The target is a pentapeptide repeat-containing protein from Chloroflexota.

Target sequence: MTTVLITACGPNYDAINGCEIDAKTKCPKVDLSEAVLIEANLSQGDLSGANLSQTDLSGANLIYTDLREANLTDANLTGADLMGADLRDANLTRTNLTGAGYNKFTQFPEGFDVKEAGMSWNGGTAAK

Starting nanobody, numbered sequentially along the chain: QVQLQESGGGLVQAGGSLRLSCTASGRTFNILENGWFRQAPGKDREFVAAIDLIRGKTDNAGSVKGRFTISRDNAKNTVYLQMNSLKPEDTAVYYCAAFAADLENPGNFSYYWGQGTQVTVSS

Computed backbone of the complex, before any changes:
Amino acid sequence: MTTVLITACGPNYDAINGCEIDAKTKCPKVDLSEAVLIEANLSQGDLSGANLSQTDLSGANLIYTDLREANLTDANLTGADLMGADLRDANLTRTNLTGAGYNKFTQFPEGFDVKEAGMSWNGGTAAK
Amino acid sequence: QVQLQESGGGLVQAGGSLRLSCTASGRTFNILENGWFRQAPGKDREFVAAIDLIRGKTDNAGSVKGRFTISRDNAKNTVYLQMNSLKPEDTAVYYCAAFAADLENPGNFSYYWGQGTQVTVSS
């Protein structure tokens, strides 16, 4: 009865501050602070320089999303999928990344420690 | 769904070269990565090389850096692994992988695997 959406790429959200919440969106520097974007599909999007502070992105699809220089301070990314995402120069202060997925092409800010953040490797080694 | 077919394996003497090919067919759009993994007898499957189709970046395992080169022919939906200066420790079954959209659940991405091709390097 509580069935995963069978045809959609996650929940549909209305645009926020002119930014369509969908795959391949182009919203550099957009203000999405405090938005509730649980399980949103933002894969392959441009969110470079976006304000994502205090945003709930738990379970979001951020595969190959450009998050360079984004502000993710206090954001919830629990269980989000960040495979191939670009987080260089992002602010990850107090960002909850527990269980968030990453792979060899995910790029992190200098000095970031994926193990301390509780992130989960998804780079095709599930059989190990 | 994506279907992968490897070719180019075989027996080669140490110091020799081989080129592996992996052709994708079926629903092939939305492939984001291609890669090669290998598994030697009695060992776990290990990463060899990968290419990011969105940004063009490549990554190689340290043990093959400088000897193996991954490349892609987009027109043929084919990824290649050029293996030079082969060593007996490169003996393994080589598996092609693709990271691609799940046709039945759009928005989800999964790894898809080929059947593997044997590479044997004799001393």

All structures and effects on binding described here were computed, and none has been tested by experiment.

## Position 32 in CDR1

The sequence containing p.Leu32Ser was predicted to bind much more loosely than the starting nanobody, which remained the baseline. Leu32 had rested against the target's Gln44 and Tyr64, whereas the serine variant could not be placed reliably. A small polar side chain probably left too little greasy surface to cover the tyrosine ring.

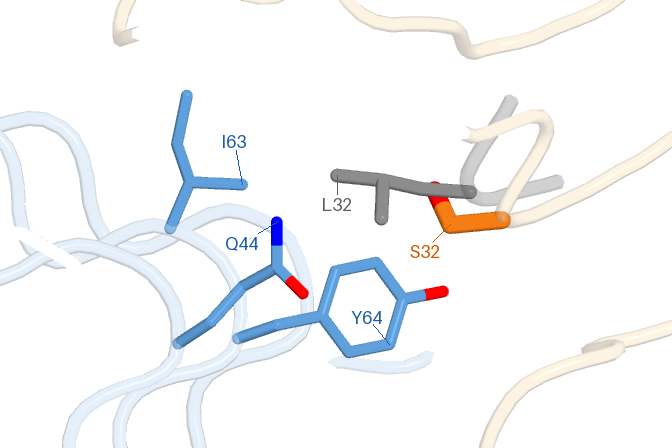
The p.Leu32Ser edit near target Gln44, Ile63 and Tyr64, with the old side chain gray, the new one orange and target residues blue. Dashes in these pictures mark polar contacts in a single prediction; only those that persist from model to model count as bonds in the text.

## Positions 51 and 52 in CDR2

The predicted effect of p.Ile51Phe/p.Asp52Tyr on affinity was strongly detrimental. Asp52 had sat against the target's Tyr64 and Phe105, while Ile51 only grazed Phe105. With both replaced, no convincing complex emerged. The aromatic rings may have crowded this patch, though neither can be blamed individually.

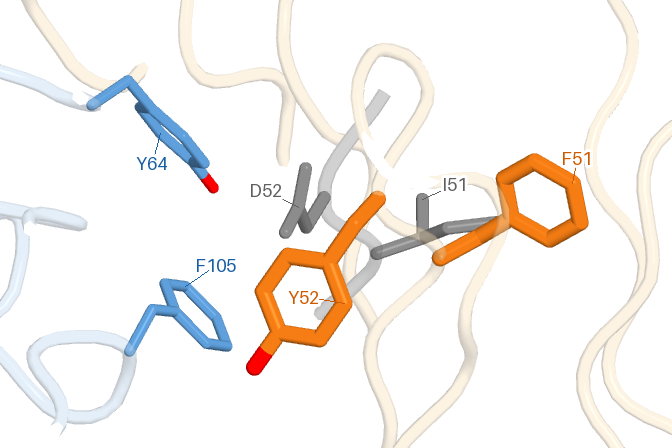
The p.Ile51Phe/p.Asp52Tyr edits beside target Tyr64 and Phe105.

## Position 31 in CDR1

The p.Ile31Pro variant's modeled affinity was higher than the baseline's, and it became the new baseline. Neither isoleucine nor proline kept steady contact with the target, although the binder's Ala50 gained contact with target Ala126. Proline restricts the backbone, so it may have steadied the loop carrying the binder's Leu32 and Glu33.

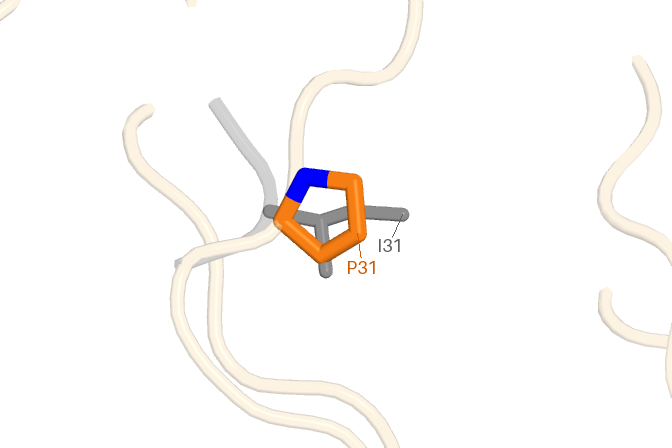
The p.Ile31Pro edit, with no target residue near enough to draw.

## Positions 52 and 106

Against the baseline, p.Asp52Asn/p.Pro106Glu lost heavily on predicted affinity. Asn52 still lay against target Tyr64 and Phe105, and Glu106 in CDR3, much like the proline, only skimmed target Ala23 and Asn41.

The larger changes came elsewhere. The binder's Phe109 reached target Ile6 and Gln44, but its Leu32 left Gln44, its Glu33 lost a hydrogen bond to target Thr125, and its Phe47 left target Ala126. These contacts did not reveal which edit was responsible.

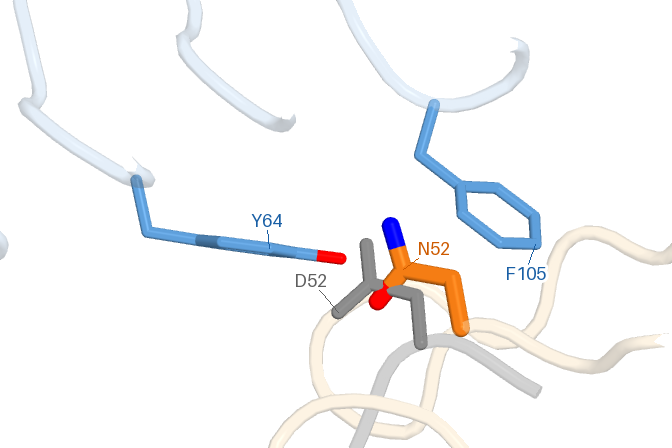
The p.Asp52Asn edit next to target Tyr64 and Phe105.

## Positions 110 and 112 in CDR3

The sequence containing p.Ser110Asp/p.Tyr112Val was expected to bind more loosely. Ser110 had brushed target Thr3, Val4 and Leu5, a touch that aspartate lost, and position 112 had no lasting contact either way. The binder shifted, and its Glu33, Phe47 and Ala50 lost their links to the target's Thr125–Ala126 stretch. The edited positions may therefore have helped orient the binder indirectly.

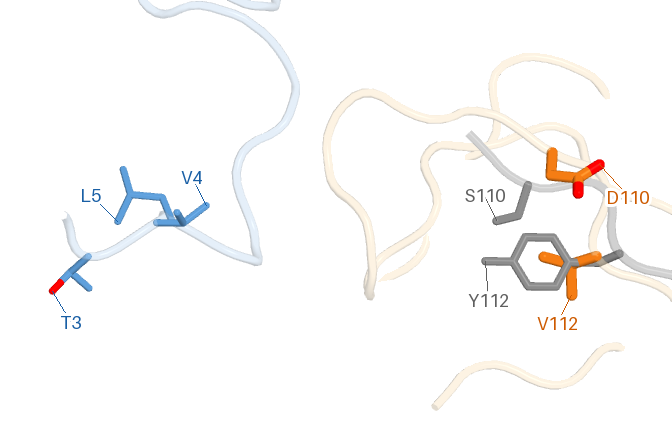
The p.Ser110Asp/p.Tyr112Val edits, with target Thr3, Val4 and Leu5.

## Position 57 in CDR2

The computed effect of p.Lys57Phe on affinity was beneficial, and the edit joined p.Ile31Pro in the baseline. Lysine had leaned on target Phe105; phenylalanine kept that contact and extended to Gln107. A flat, rigid ring plausibly suited this aromatic neighbor better than a flexible, charged chain. Elsewhere, the binder's Phe109 gained target Gln44, while its Ala50 and Arg55 drew away from target Ala126 and Tyr64, respectively.

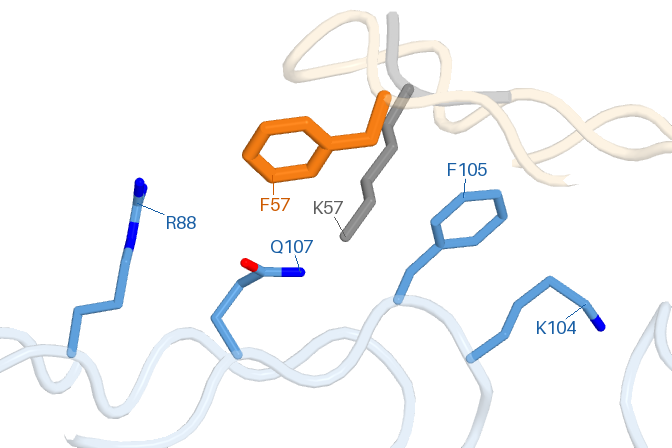
The p.Lys57Phe edit among target Arg88, Lys104, Phe105 and Gln107.

## Positions 101 and 107 in CDR3

Modeled affinity for p.Ala101Tyr/p.Gly107Ile was lower than the baseline's. Where Ala101 had hardly reached target Gln44, tyrosine hydrogen-bonded to it and pressed against Lys24. Ile107 met target Ala8 and Cys9, but the backbone hydrogen bond from Gly107 to target Asn61 disappeared. The added bulk may have displaced the loop, costing more than the new contacts returned.

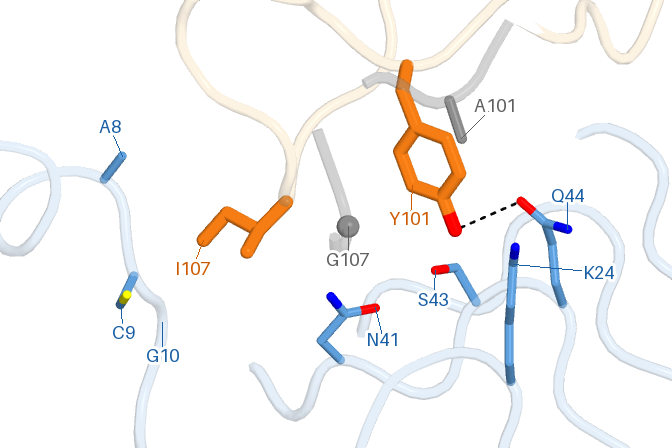
The p.Ala101Tyr/p.Gly107Ile edits near target Ala8, Cys9, Lys24 and Gln44.

## Position 111 in CDR3

Against the baseline, p.Tyr111Glu roughly tied on predicted affinity and was not kept. Tyr111 had touched target Ile6, Gly124 and Thr125 and hydrogen-bonded to the Gly124 backbone. Glutamate made only glancing contact with Thr125 and the target's N-terminus. The tyrosine's interactions apparently contributed less than their appearance suggested.

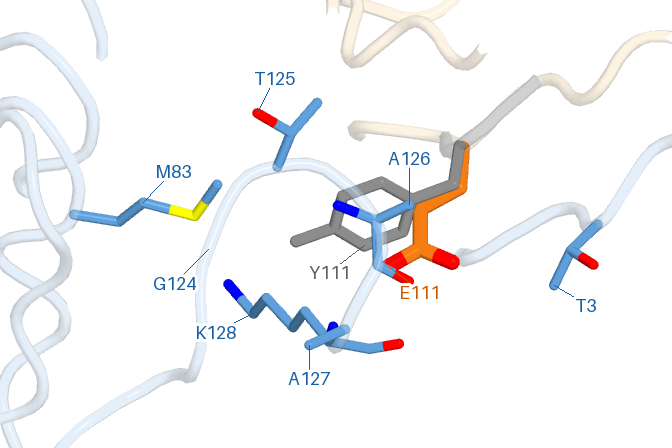
The p.Tyr111Glu edit, with target Thr3, Gly124 and Thr125.

## Positions 108 and 111 in CDR3

The sequence containing p.Asn108Ile/p.Tyr111Arg was predicted to bind about as tightly as the baseline, which stayed in place. Ile108, like asparagine, only brushed the target around Thr7 and Ala8. Arg111 traded the tyrosine's contacts for target Leu5 and Ala126, plus a hydrogen bond between its backbone and that of target Thr3. The binder's Tyr112 and Trp113 also engaged target Thr2 and Met1. Chain ends are often mobile, which might explain why this brought no net gain.

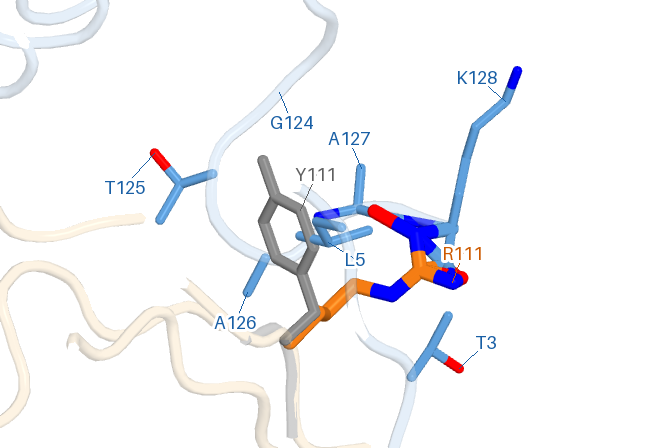
The p.Tyr111Arg edit near target Thr3, Leu5 and Ala126.

## Position 99 in CDR3

The expected effect of p.Phe99Arg on affinity was severely detrimental. Phe99 had nestled against the target's Ile6, Ile63 and Met83, and the arginine variant found no dependable binding position. Those side chains are all nonpolar, so a charged group would probably have had to shed water without finding a partner.

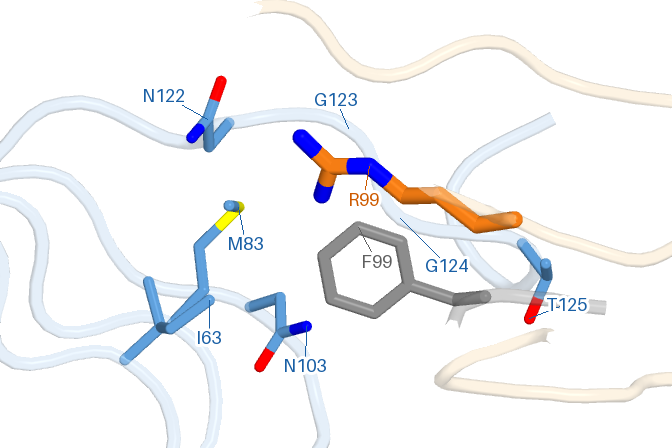
The p.Phe99Arg edit beside target Ile63 and Met83.

## Position 104 in CDR3

The p.Glu104Tyr variant's computed affinity was about the same as the baseline's, so it was not carried forward. Neither side chain held a steady contact with the target, although the binder's Phe99 picked up target Thr125. Position 104 probably faced solvent, where swapping a charge for a ring mattered little.

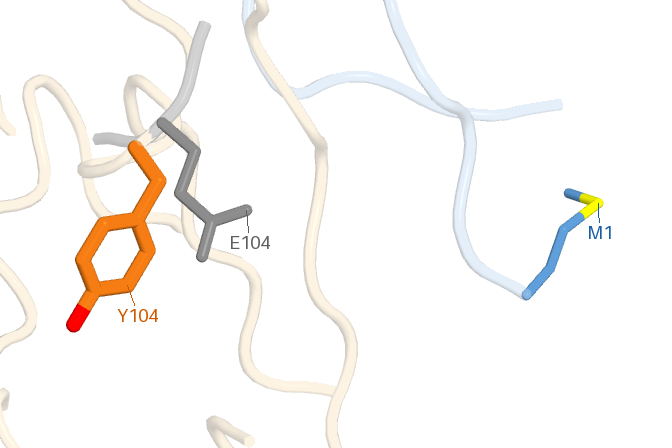
The p.Glu104Tyr edit, with target Met1.

## Positions 55 and 110

Against the baseline, p.Arg55Thr/p.Ser110Pro lost by a wide margin on predicted affinity. In CDR2, Arg55 had formed a salt bridge with target Asp86 and hydrogen bonds to the backbones of Gly84 and Phe105, despite the like charge of target Arg88 nearby. Ser110 had only grazed target Val4 and Leu5.

The variant gave no trustworthy complex. Threonine lacks arginine's reach and charge, but proline could also have distorted CDR3, so the cause remained open.

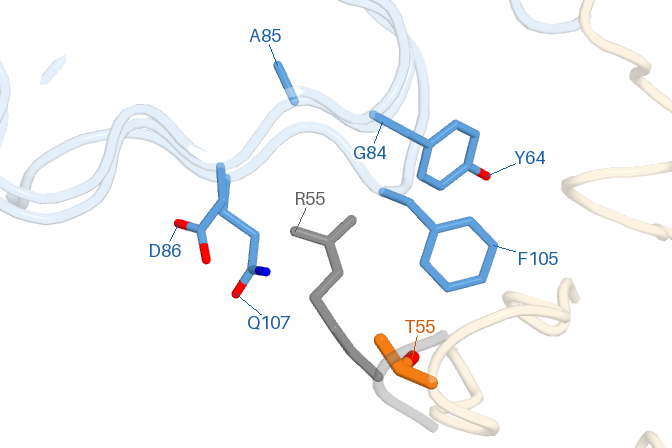
The p.Arg55Thr edit near target Gly84, Asp86 and Phe105.

## Positions 106 and 107 in CDR3

The sequence containing p.Pro106Asp/p.Gly107Asn was predicted to bind more tightly, and both edits entered the baseline. Pro106 had scarcely met target Ala23; aspartate settled against it and hydrogen-bonded to target Asn41 through both backbone and side chain. Asn107 preserved glycine's backbone bond to target Asn61, added a side-chain bond to it, and lay against Asn41. Short polar groups seemed well matched to these target asparagines, though the individual edits' shares were unknown.

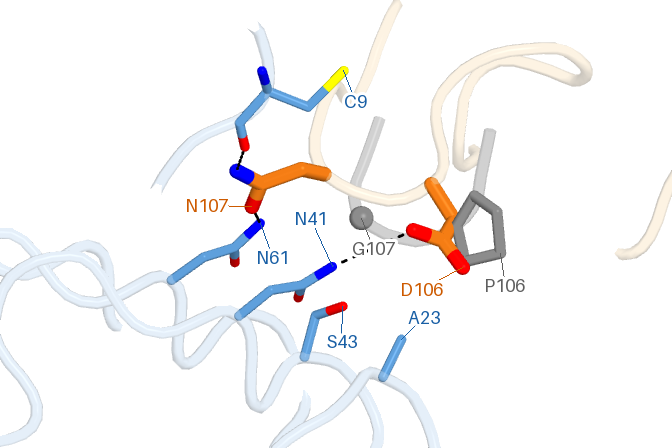
The p.Pro106Asp/p.Gly107Asn edits beside target Ala23, Asn41 and Asn61.

## Position 111 again

Essentially no effect on affinity was expected from p.Tyr111Leu, and the baseline kept its tyrosine. Leucine gave up the contact and hydrogen bond with target Gly124 and rested on Thr125 and Ala126 instead. The binder's Asn105 also gained a hydrogen bond to the backbone of target Ala8. Together with glutamate and arginine, this result suggested a permissive position.

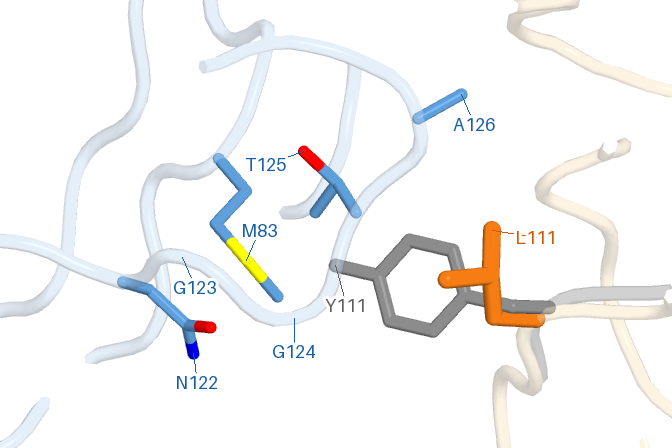
The p.Tyr111Leu edit near target Gly124, Thr125 and Ala126.

## Positions 101 and 109 in CDR3

Modeled affinity for p.Ala101Ser/p.Phe109Thr was far below the baseline's. Ser101, like alanine, stayed at the fringe of target Gln44. Phe109 had spanned target Ser43, Gln44 and Ile63, but threonine reached only Ile63.

The binder's Asp106 lost a hydrogen bond to target Asn41, and its Asn107 lost the backbone bond to target Asn61. New links from binder Asn30 to target Gln44 and from Asp106 to target Lys24 did not compensate. The missing ring may have been supporting the loop, although the serine edit could also have contributed.

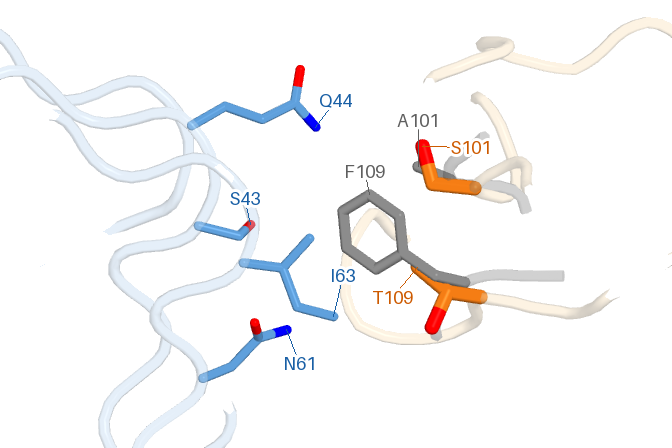
The p.Ala101Ser/p.Phe109Thr edits near target Ser43, Gln44, Asn61 and Ile63.

## Positions 51 and 59 around CDR2

Against the baseline, p.Ile51Pro/p.Asp59Glu lost badly on computed affinity. Ile51 had lightly touched target Phe105, and Asp59 had lain against Lys104 and Phe105. The variant could not be positioned with confidence. Proline may have disrupted the strand leading into CDR2, or the longer glutamate may have fitted poorly despite keeping the charge.

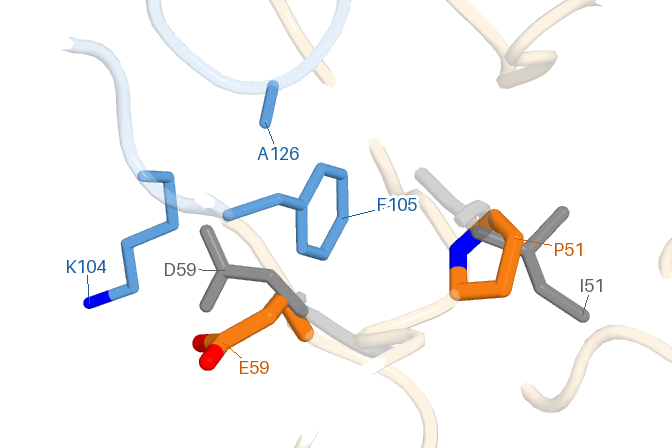
The p.Ile51Pro/p.Asp59Glu variant laid onto the earlier design's pose, with target Lys104, Phe105 and Ala126.

## Positions 52 and 111

The sequence containing p.Asp52Asn/p.Tyr111Glu was predicted to bind far more loosely. Asp52 had contacted target Tyr64 and Phe105, and Tyr111 had bonded to target Gly124, but the variant yielded no reliable complex. Since p.Tyr111Glu alone had been neutral on an earlier baseline, p.Asp52Asn was the likelier cause. The aspartate's charge may have helped organize CDR2, though its target contacts did not explain such sensitivity.

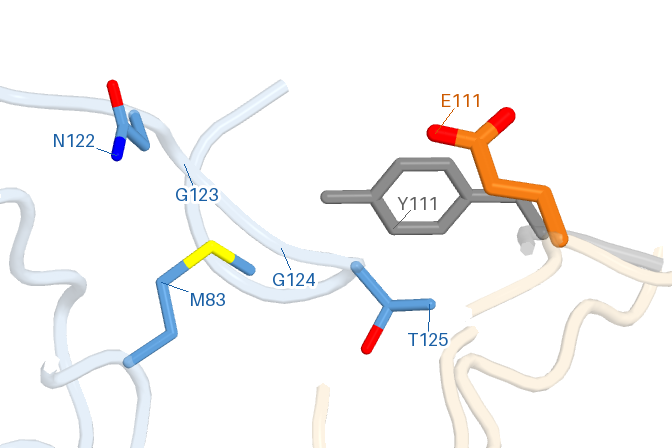
The p.Tyr111Glu edit in the variant laid onto the earlier design's pose, with target Met83, Gly124 and Thr125.

## What the target wants

The best design carried p.Ile31Pro/p.Lys57Phe/p.Pro106Asp/p.Gly107Asn. It had a confidently modeled interface and was predicted to bind far better than the starting nanobody.

Final sequence: QVQLQESGGGLVQAGGSLRLSCTASGRTFNPLENGWFRQAPGKDREFVAAIDLIRGFTDNAGSVKGRFTISRDNAKNTVYLQMNSLKPEDTAVYYCAAFAADLENDNNFSYYWGQGTQVTVSS

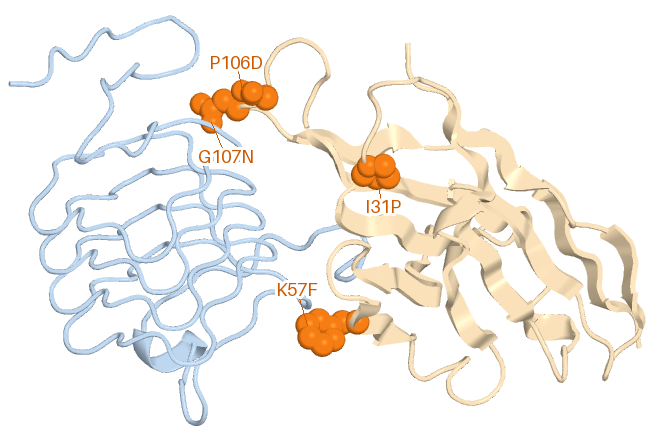
The final complex, with the target pale blue, the binder pale orange and side chains that differ from the start shown as orange spheres.

The predictions favor nonpolar cover for the target's exposed aromatic and aliphatic side chains: binder Leu32 at Tyr64, Phe57 at Phe105, Phe99 at Ile63 and Met83, and probably Phe109 at Gln44 and Ile63. They also favor proline at binder position 31, outside the contact surface.

Polar partners complete the modeled interface. The short Asp106 and Asn107 pair suits the target's Asn41 and Asn61. Binder Arg55 pairs with target Asp86, and the never-edited Glu33 hydrogen-bonds to target Tyr64, Asn103 and Thr125. Asp52 also looks worth keeping, since every design that replaced it fared much worse, though always alongside another edit.

The predictions argue against a small polar residue at binder position 32 or a positive charge at 99, and suggest caution with Ile51, Asp59, Ser110 and bulky additions at 101 and 107. Positions 104 and 111 tolerated change without benefit, and extra contacts with the target's N-terminus brought no predicted gain.